# Designing a minibinder against a Planctomycetota zinc-finger protein

Our target is a transcription factor zinc-finger domain-containing protein from Planctomycetota.

Target sequence: MSPKHSIDFCPVCGGGLCGIRVCGVADENSEDRFAKTGSTEPHGLIICDECEAIWLEPDIATPHQYPAIEDAQCPICHDPLWGKQSRWANMDDIEMLNWQYAVNPDLDGATDEGTA

Starting binder sequence: SYLRRLIAKAYRMFRRIEARLREIRAALRRGLSRAALEAALIQINVHYRVAKKYAEAPKRGVELPEEVVERAERLMRELIELAEEVLRRLQ

The two are predicted to dock like this:
Amino acid sequence: MSPKHSIDFCPVCGGGLCGIRVCGVADENSEDRFAKTGSTEPHGLIICDECEAIWLEPDIATPHQYPAIEDAQCPICHDPLWGKQSRWANMDDIEMLNWQYAVNPDLDGATDEGTA
Amino acid sequence: SYLRRLIAKAYRMFRRIEARLREIRAALRRGLSRAALEAALIQINVHYRVAKKYAEAPKRGVELPEEVVERAERLMRELIELAEEVLRRLQ
């Protein structure tokens, strides 16, 4: 599973994409996909899709942290990091986070558009 | 396909891990300060995390070809061996 939108290649492992993830959210397809779920308001993370280094804001030059290998949790709300209340952010999610400025469009994930 | 892309990504990551192993081994032959040894150990652990993810893909519900899993397992062993060497030099 690759990020839809990314900041840059991971400065830690060198090979992964630091993607934007949104947590504390409902199903992407629901009418109120930003409705509060669980114990916190919707919030954003930056996560390398390979080594899983995590930043709490788009400045990936700052120190990072790692989730537990076997029970990965969001460092803010402690819900499962890869669970139903989180997803790789689409542009609506990124606008809600006010993180549009950080997106590197050259690294946008392939959409499942089905080209012939 | 999704599986073909995942396999290709795995091999790209494996080549990066292998290159880093070569770099650290070469640095060890030249001699490293204590600070550089500690930094090397951190890098080894980062790559171990990546290799372990691929080696344990079946436990995570991702079926990869046996050869991919075996290569990841081999890299895990090499990273453990290198970490042990770095730790010996830190003592």

Every structure here, and every gain or loss in affinity, is computed rather than measured.

## 1. M13R and V46P

We begin with two binder substitutions, M13R in helix 1 and V46P in helix 2, and the pair is expected to reduce affinity. Neither this variant nor the starting design can be placed reliably on the target, so we have no contacts to explain why. The starting design remains our reference, the best design so far.

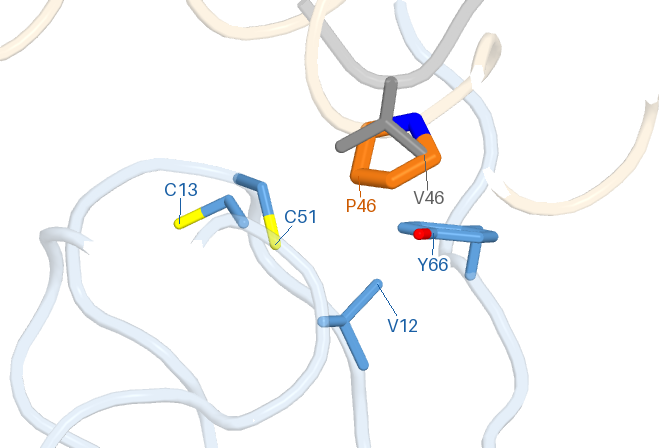
Binder substitution V46P, with the old side chain in gray, the new one in orange, and target residues V12, C13, C51 and Y66 in blue. These views use one predicted model apiece and draw its polar contacts as dashes; the text goes by what most predictions agree on, which may be fewer bonds.

## 2. K9R and M13R

Next come K9R and M13R, both in helix 1, and this variant is predicted to bind more weakly. One substitution keeps a positive charge, while the other adds one in place of a hydrophobic side chain. Again, no dependable binding arrangement emerges to tell us which matters.

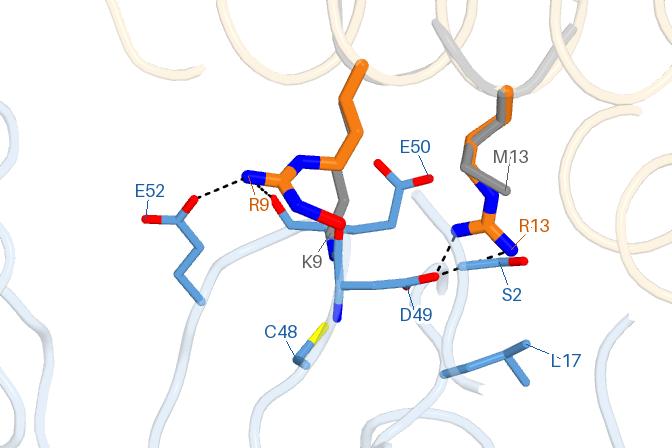
K9R and M13R near target residues L17, D49, E50 and E52, with the old binder laid onto the new pose.

## 3. Y11R, R16Q and K53Y

Combining Y11R and R16Q in helix 1 with K53Y in helix 2 is expected to hurt. These substitutions redistribute charged and aromatic side chains, but the binder's placement stays uncertain and so does the cause. We keep the starting design.

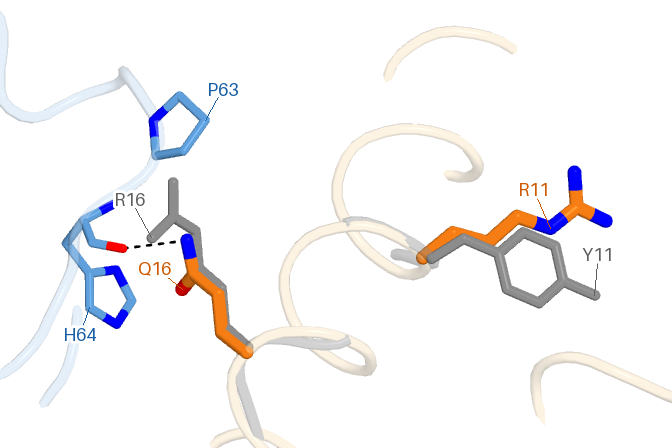
R16Q and Y11R with target residues P63 and H64, the old binder laid onto the new pose.

## 4. K9R and E67A

Now K9R is paired with E67A, which removes an acidic side chain from helix 3, and the result is predicted to bind more weakly. There is still no trustworthy interface to interpret, and the reference stands.

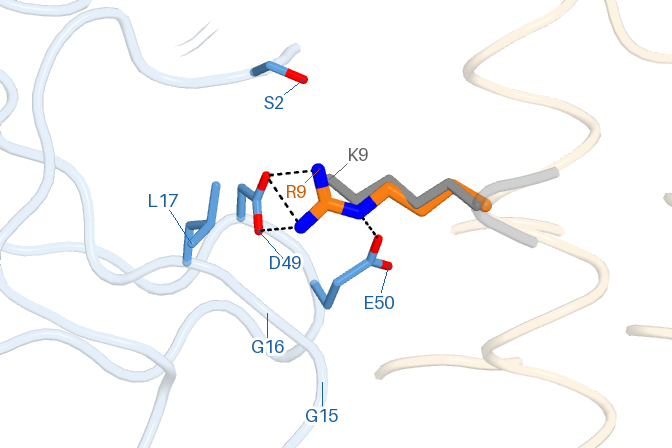
K9R beside target residues S2, L17, D49 and E50.

## 5. K9R and V46P

This step puts K9R together with V46P, and the combination is expected to enhance affinity greatly. For the first time, the binder has a well-defined place on the target. Its R9 forms salt bridges with target D49 and E50 and lies against E50. Over on helix 2, its P46 nestles against target V12 and C51.

The chemistry makes sense. Arginine spreads its charge over a broad group that can engage neighboring acids, and proline offers a compact nonpolar ring to a nonpolar patch. Proline can also bend a helix, which might affect the fit. But notice that each substitution has already appeared in losing combinations. They may need each other, or their earlier partners may have masked a benefit. We carry both forward in the new reference.

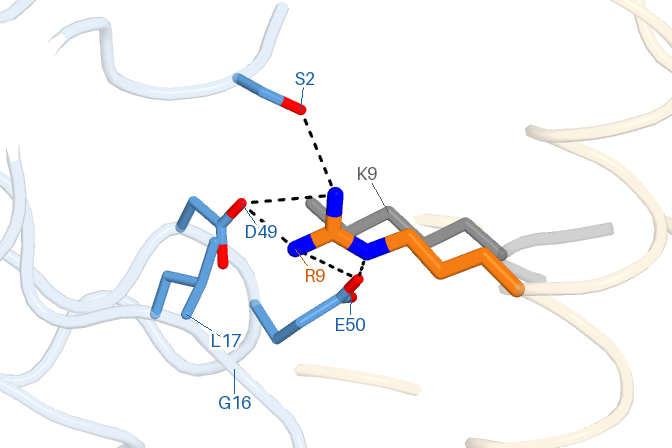
K9R with target residues S2, G16, L17, D49 and E50.

## 6. M13R, L21I and I80S

To that reference we add M13R and L21I in helix 1 and I80S in helix 3, giving a variant predicted to bind far more weakly. In the reference, binder M13 rests against target G15 and E50, while binder L21 and I80 make no lasting contact. After the substitutions, the binding arrangement is no longer clear.

You might expect arginine to welcome a nearby glutamate, but it may fit poorly so close to the target's backbone at G15. A polar serine could also disturb packing among the binder's helices. We cannot separate these possibilities.

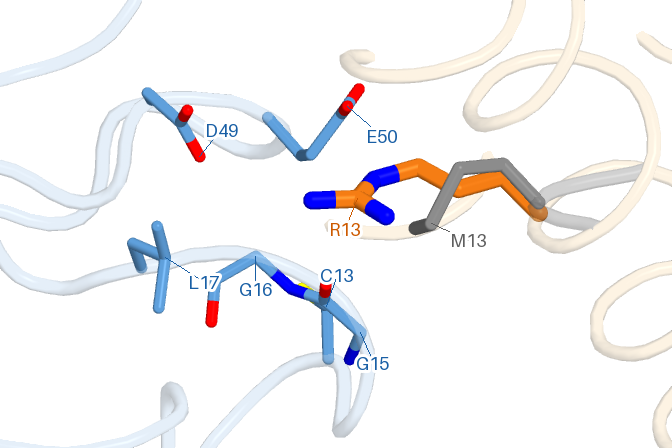
M13R near target residues G15, G16, D49 and E50, with the variant laid onto the reference pose.

## 7. M13R and K53Y

Pairing M13R with K53Y is expected to reduce affinity sharply. Binder K53 is busy in the reference: it donates a hydrogen bond to the backbone of target D49, and both touches and forms a salt bridge with target E50. Tyrosine cannot supply that charge. Since binder M13 also meets E50, disturbing this acidic loop from both helices may be why the variant has no reliable placement.

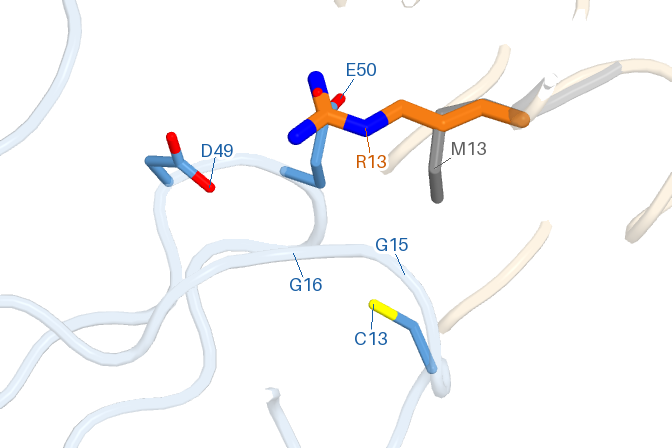
M13R with target residues C13, G15 and E50, the variant superimposed on the reference pose.

## 8. R5A and Y48I

Here we try R5A in helix 1 and Y48I in helix 2, which together are expected to hurt badly. Binder position 5 has no persistent contact before or after. Binder Y48 only grazes target I69, and isoleucine loses even that. So small a change in contacts does not explain so large an effect. We keep neither substitution.

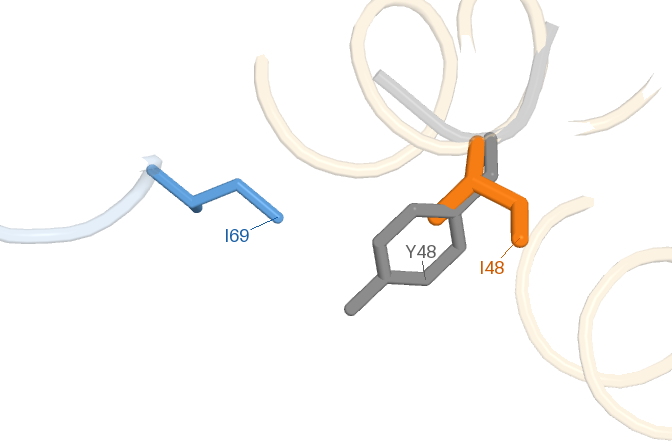
Y48I beside target residue I69.

## 9. K52R and K53Y

With K52R and K53Y, neighbors on helix 2, the design is predicted to bind much more weakly. In the reference, binder K52 leans on target I69 and pairs with target E70, while binder K53 engages target D49 and E50. The variant has no convincing position on the target. Arginine preserves the charge at 52, whereas tyrosine removes it at 53, making K53Y the likelier cause, though that is an inference.

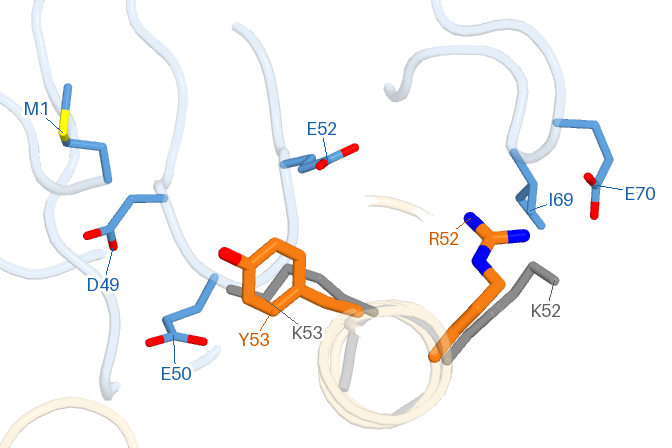
K53Y and K52R near target residues D49, E50, E52, I69 and E70, with the variant laid onto the reference pose.

## 10. Y2W, R49K and E56F

The next set is Y2W in helix 1 with R49K and E56F in helix 2, and it is expected to reduce affinity greatly. Beforehand, binder Y2 just brushes target T115, and binder R49 lies against target Y66 while hydrogen bonding to the backbone of target P67. Binder E56 sits near a like charge, target E70.

Removing that repulsion sounds attractive, yet the whole arrangement becomes uncertain. Perhaps lysine cannot reproduce the packing and hydrogen bonding of arginine's flat end, or perhaps the new aromatic groups are hard to accommodate.

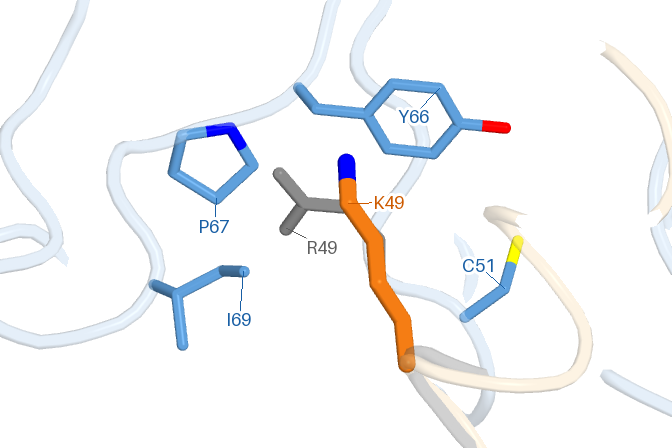
R49K among target residues C51, Y66, P67 and I69, with the variant laid onto the reference pose.

## 11. Y2E and M13R

Back on helix 1, Y2E with M13R is expected to hurt a great deal. The binder's light touch from Y2 on target T115, and its packing from M13 against target G15 and E50, give way to an ill-defined complex. Suspicion of M13R grows, although adding a glutamate against this acidic target could also be costly.

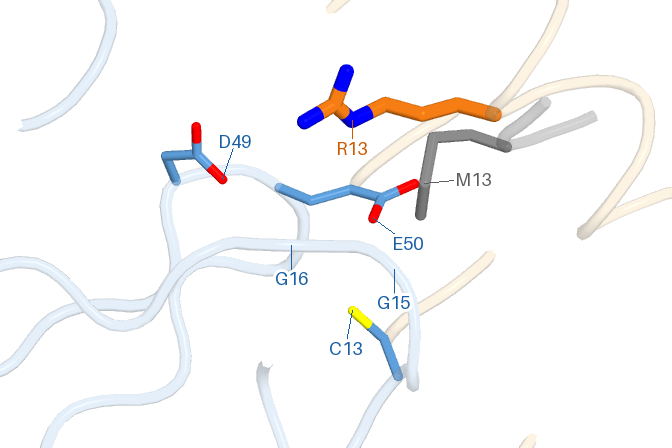
M13R beside target residues C13, G15, G16, D49 and E50.

## 12. M13L, P46W and H47M

We now combine M13L in helix 1 with P46W and H47M in helix 2, and the variant is predicted to bind far more weakly. In the reference, binder M13 meets target G15 and E50, binder P46 fits against target V12 and C51, and binder H47 skims target C13. No clear placement survives. Tryptophan may be too large for the space proline occupies, but either of the other substitutions could contribute.

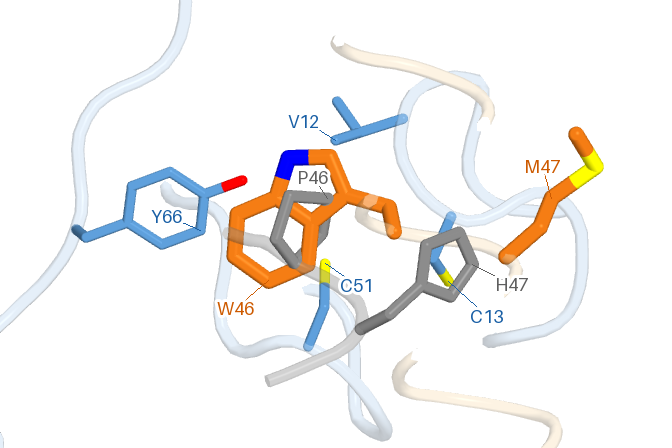
P46W and H47M with target residues V12, C13, C51 and Y66.

## 13. M13R and L82A

M13R returns, this time with L82A in helix 3, and the pair is expected to reduce affinity steeply. Binder L82 has no regular contact with the target, though shortening it could loosen the binder's own fold. The packing of binder M13 against target G15 and E50 can no longer be traced, because the binder lacks a settled position. Such similar results with different partners suggest that arginine is a poor match here.

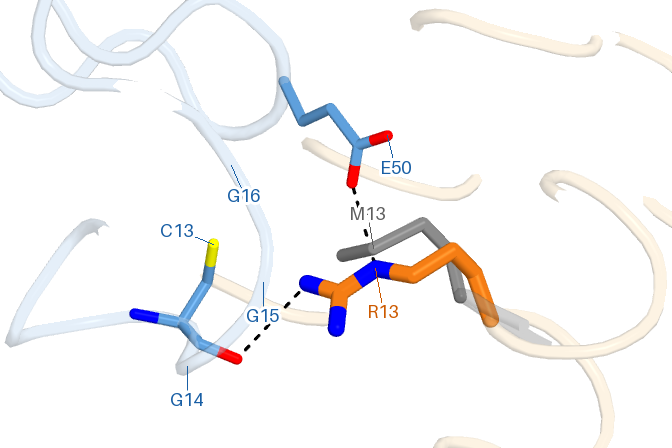
M13R alongside target residues C13, G14, G15, G16 and E50.

## 14. L21I and K52R

This step joins L21I in helix 1 to K52R in helix 2, and the design is predicted to bind more tightly. Binder position 21 makes no sustained target contact with either side chain. Binder R52 does what the lysine did, resting on target I69 and forming a salt bridge with target E70.

The contacts therefore do not explain the gain. Arginine may make the same interactions with better geometry, or isoleucine may adjust the binder's packing. The result does suggest that the losses in steps 6 and 9 owe more to the accompanying substitutions. This design becomes the reference.

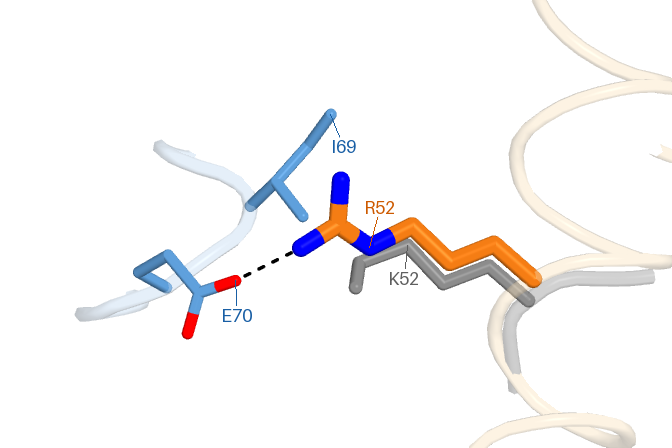
K52R next to target residues I69 and E70.

## 15. Y11R, M13Q and R71E

Taken together, Y11R and M13Q in helix 1 and R71E in helix 3 are expected to help. Binder positions 11 and 71 have no consistent target contact before or after. Binder Q13 keeps methionine's packing against target G15 and E50 and adds a hydrogen bond to E50. Glutamine is close to methionine in size, uncharged, and able to donate hydrogen bonds, which plausibly suits this spot.

Other contacts shift too. Binder Y48, R49 and V50 gain packing against target I69, C51 and C13, respectively. Meanwhile, binder R9 stops packing against target E50, and binder R16 loses both its hydrogen bond to the backbone of target G14 and its packing against G15. We cannot credit glutamine alone, and all three substitutions enter the reference.

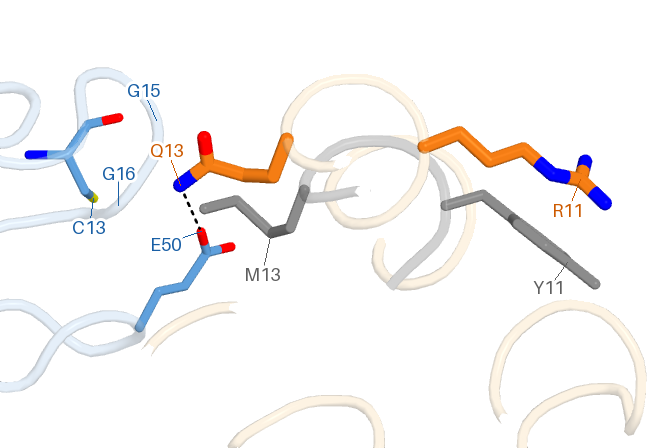
M13Q and Y11R with target residues C13, G15, G16 and E50.

## 16. R16Q, P46I and K53Y

With R16Q in helix 1 and P46I and K53Y in helix 2, the binder is predicted to bind much more weakly. In the current reference, binder R16 touches target G14, binder P46 sits against target V12, C51 and Y66, and binder K53 now forms its salt bridge with target E52. The variant cannot be positioned with any certainty. Isoleucine is nonpolar but lacks proline's shape and backbone constraint, and the other substitutions each remove a positive charge. Any of these could matter, and we keep the reference.

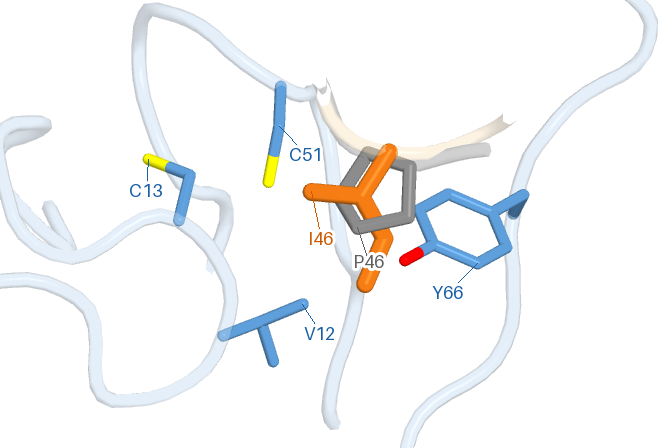
P46I near target residues V12, C13, C51 and Y66, with the variant laid onto the reference pose.

## What this target wants from a binder

The best design overall comes from step 15. It carries K9R, Y11R, M13Q, L21I, V46P, K52R and R71E, has a confidently modelled interface, and is predicted to bind far more tightly than the starting design.

Final binder sequence: SYLRRLIARARRQFRRIEARIREIRAALRRGLSRAALEAALIQINPHYRVARKYAEAPKRGVELPEEVVEEAERLMRELIELAEEVLRRLQ

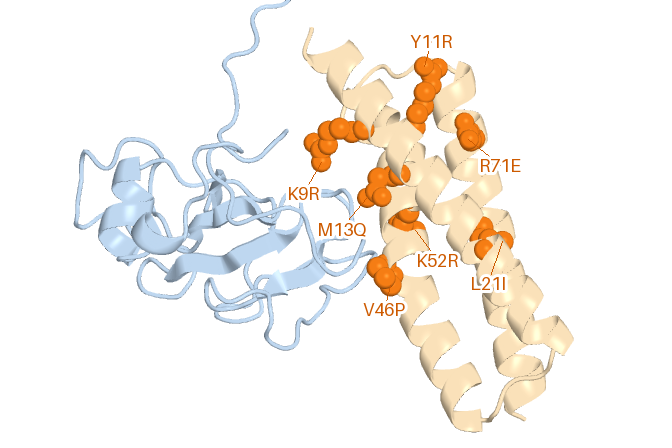
The whole final complex, with the target in pale blue, the binder in pale orange, and side chains that differ from the start as orange spheres.

So what do the predictions favor? First, they favor positive side chains facing the target's acids: binder R9 at target D49 and E50, binder R52 at target E70, and binder K53 at target E52. Neutral hydrogen bonding partners complement them, with binder Q13 and Y54 engaging target E50, and binder Y2 reaching target S2.

Second, they favor close packing along helix 2. The binder's compact, nonpolar P46 and V50 together cover target V12, C13, C51 and Y66. Its aromatic Y48 meets target I69, and its R49 lies against target C51, Y66 and I69 while hydrogen bonding to the backbone of P67.

As for what to avoid, every variant containing M13R or K53Y is predicted to bind more weakly, as is every one that replaces binder P46, Y48 or R49. None of these substitutions is tested alone, so treat them as warnings. Even beside an acidic residue, a positive charge is not automatically favored: the side chain apparently has to fit as well.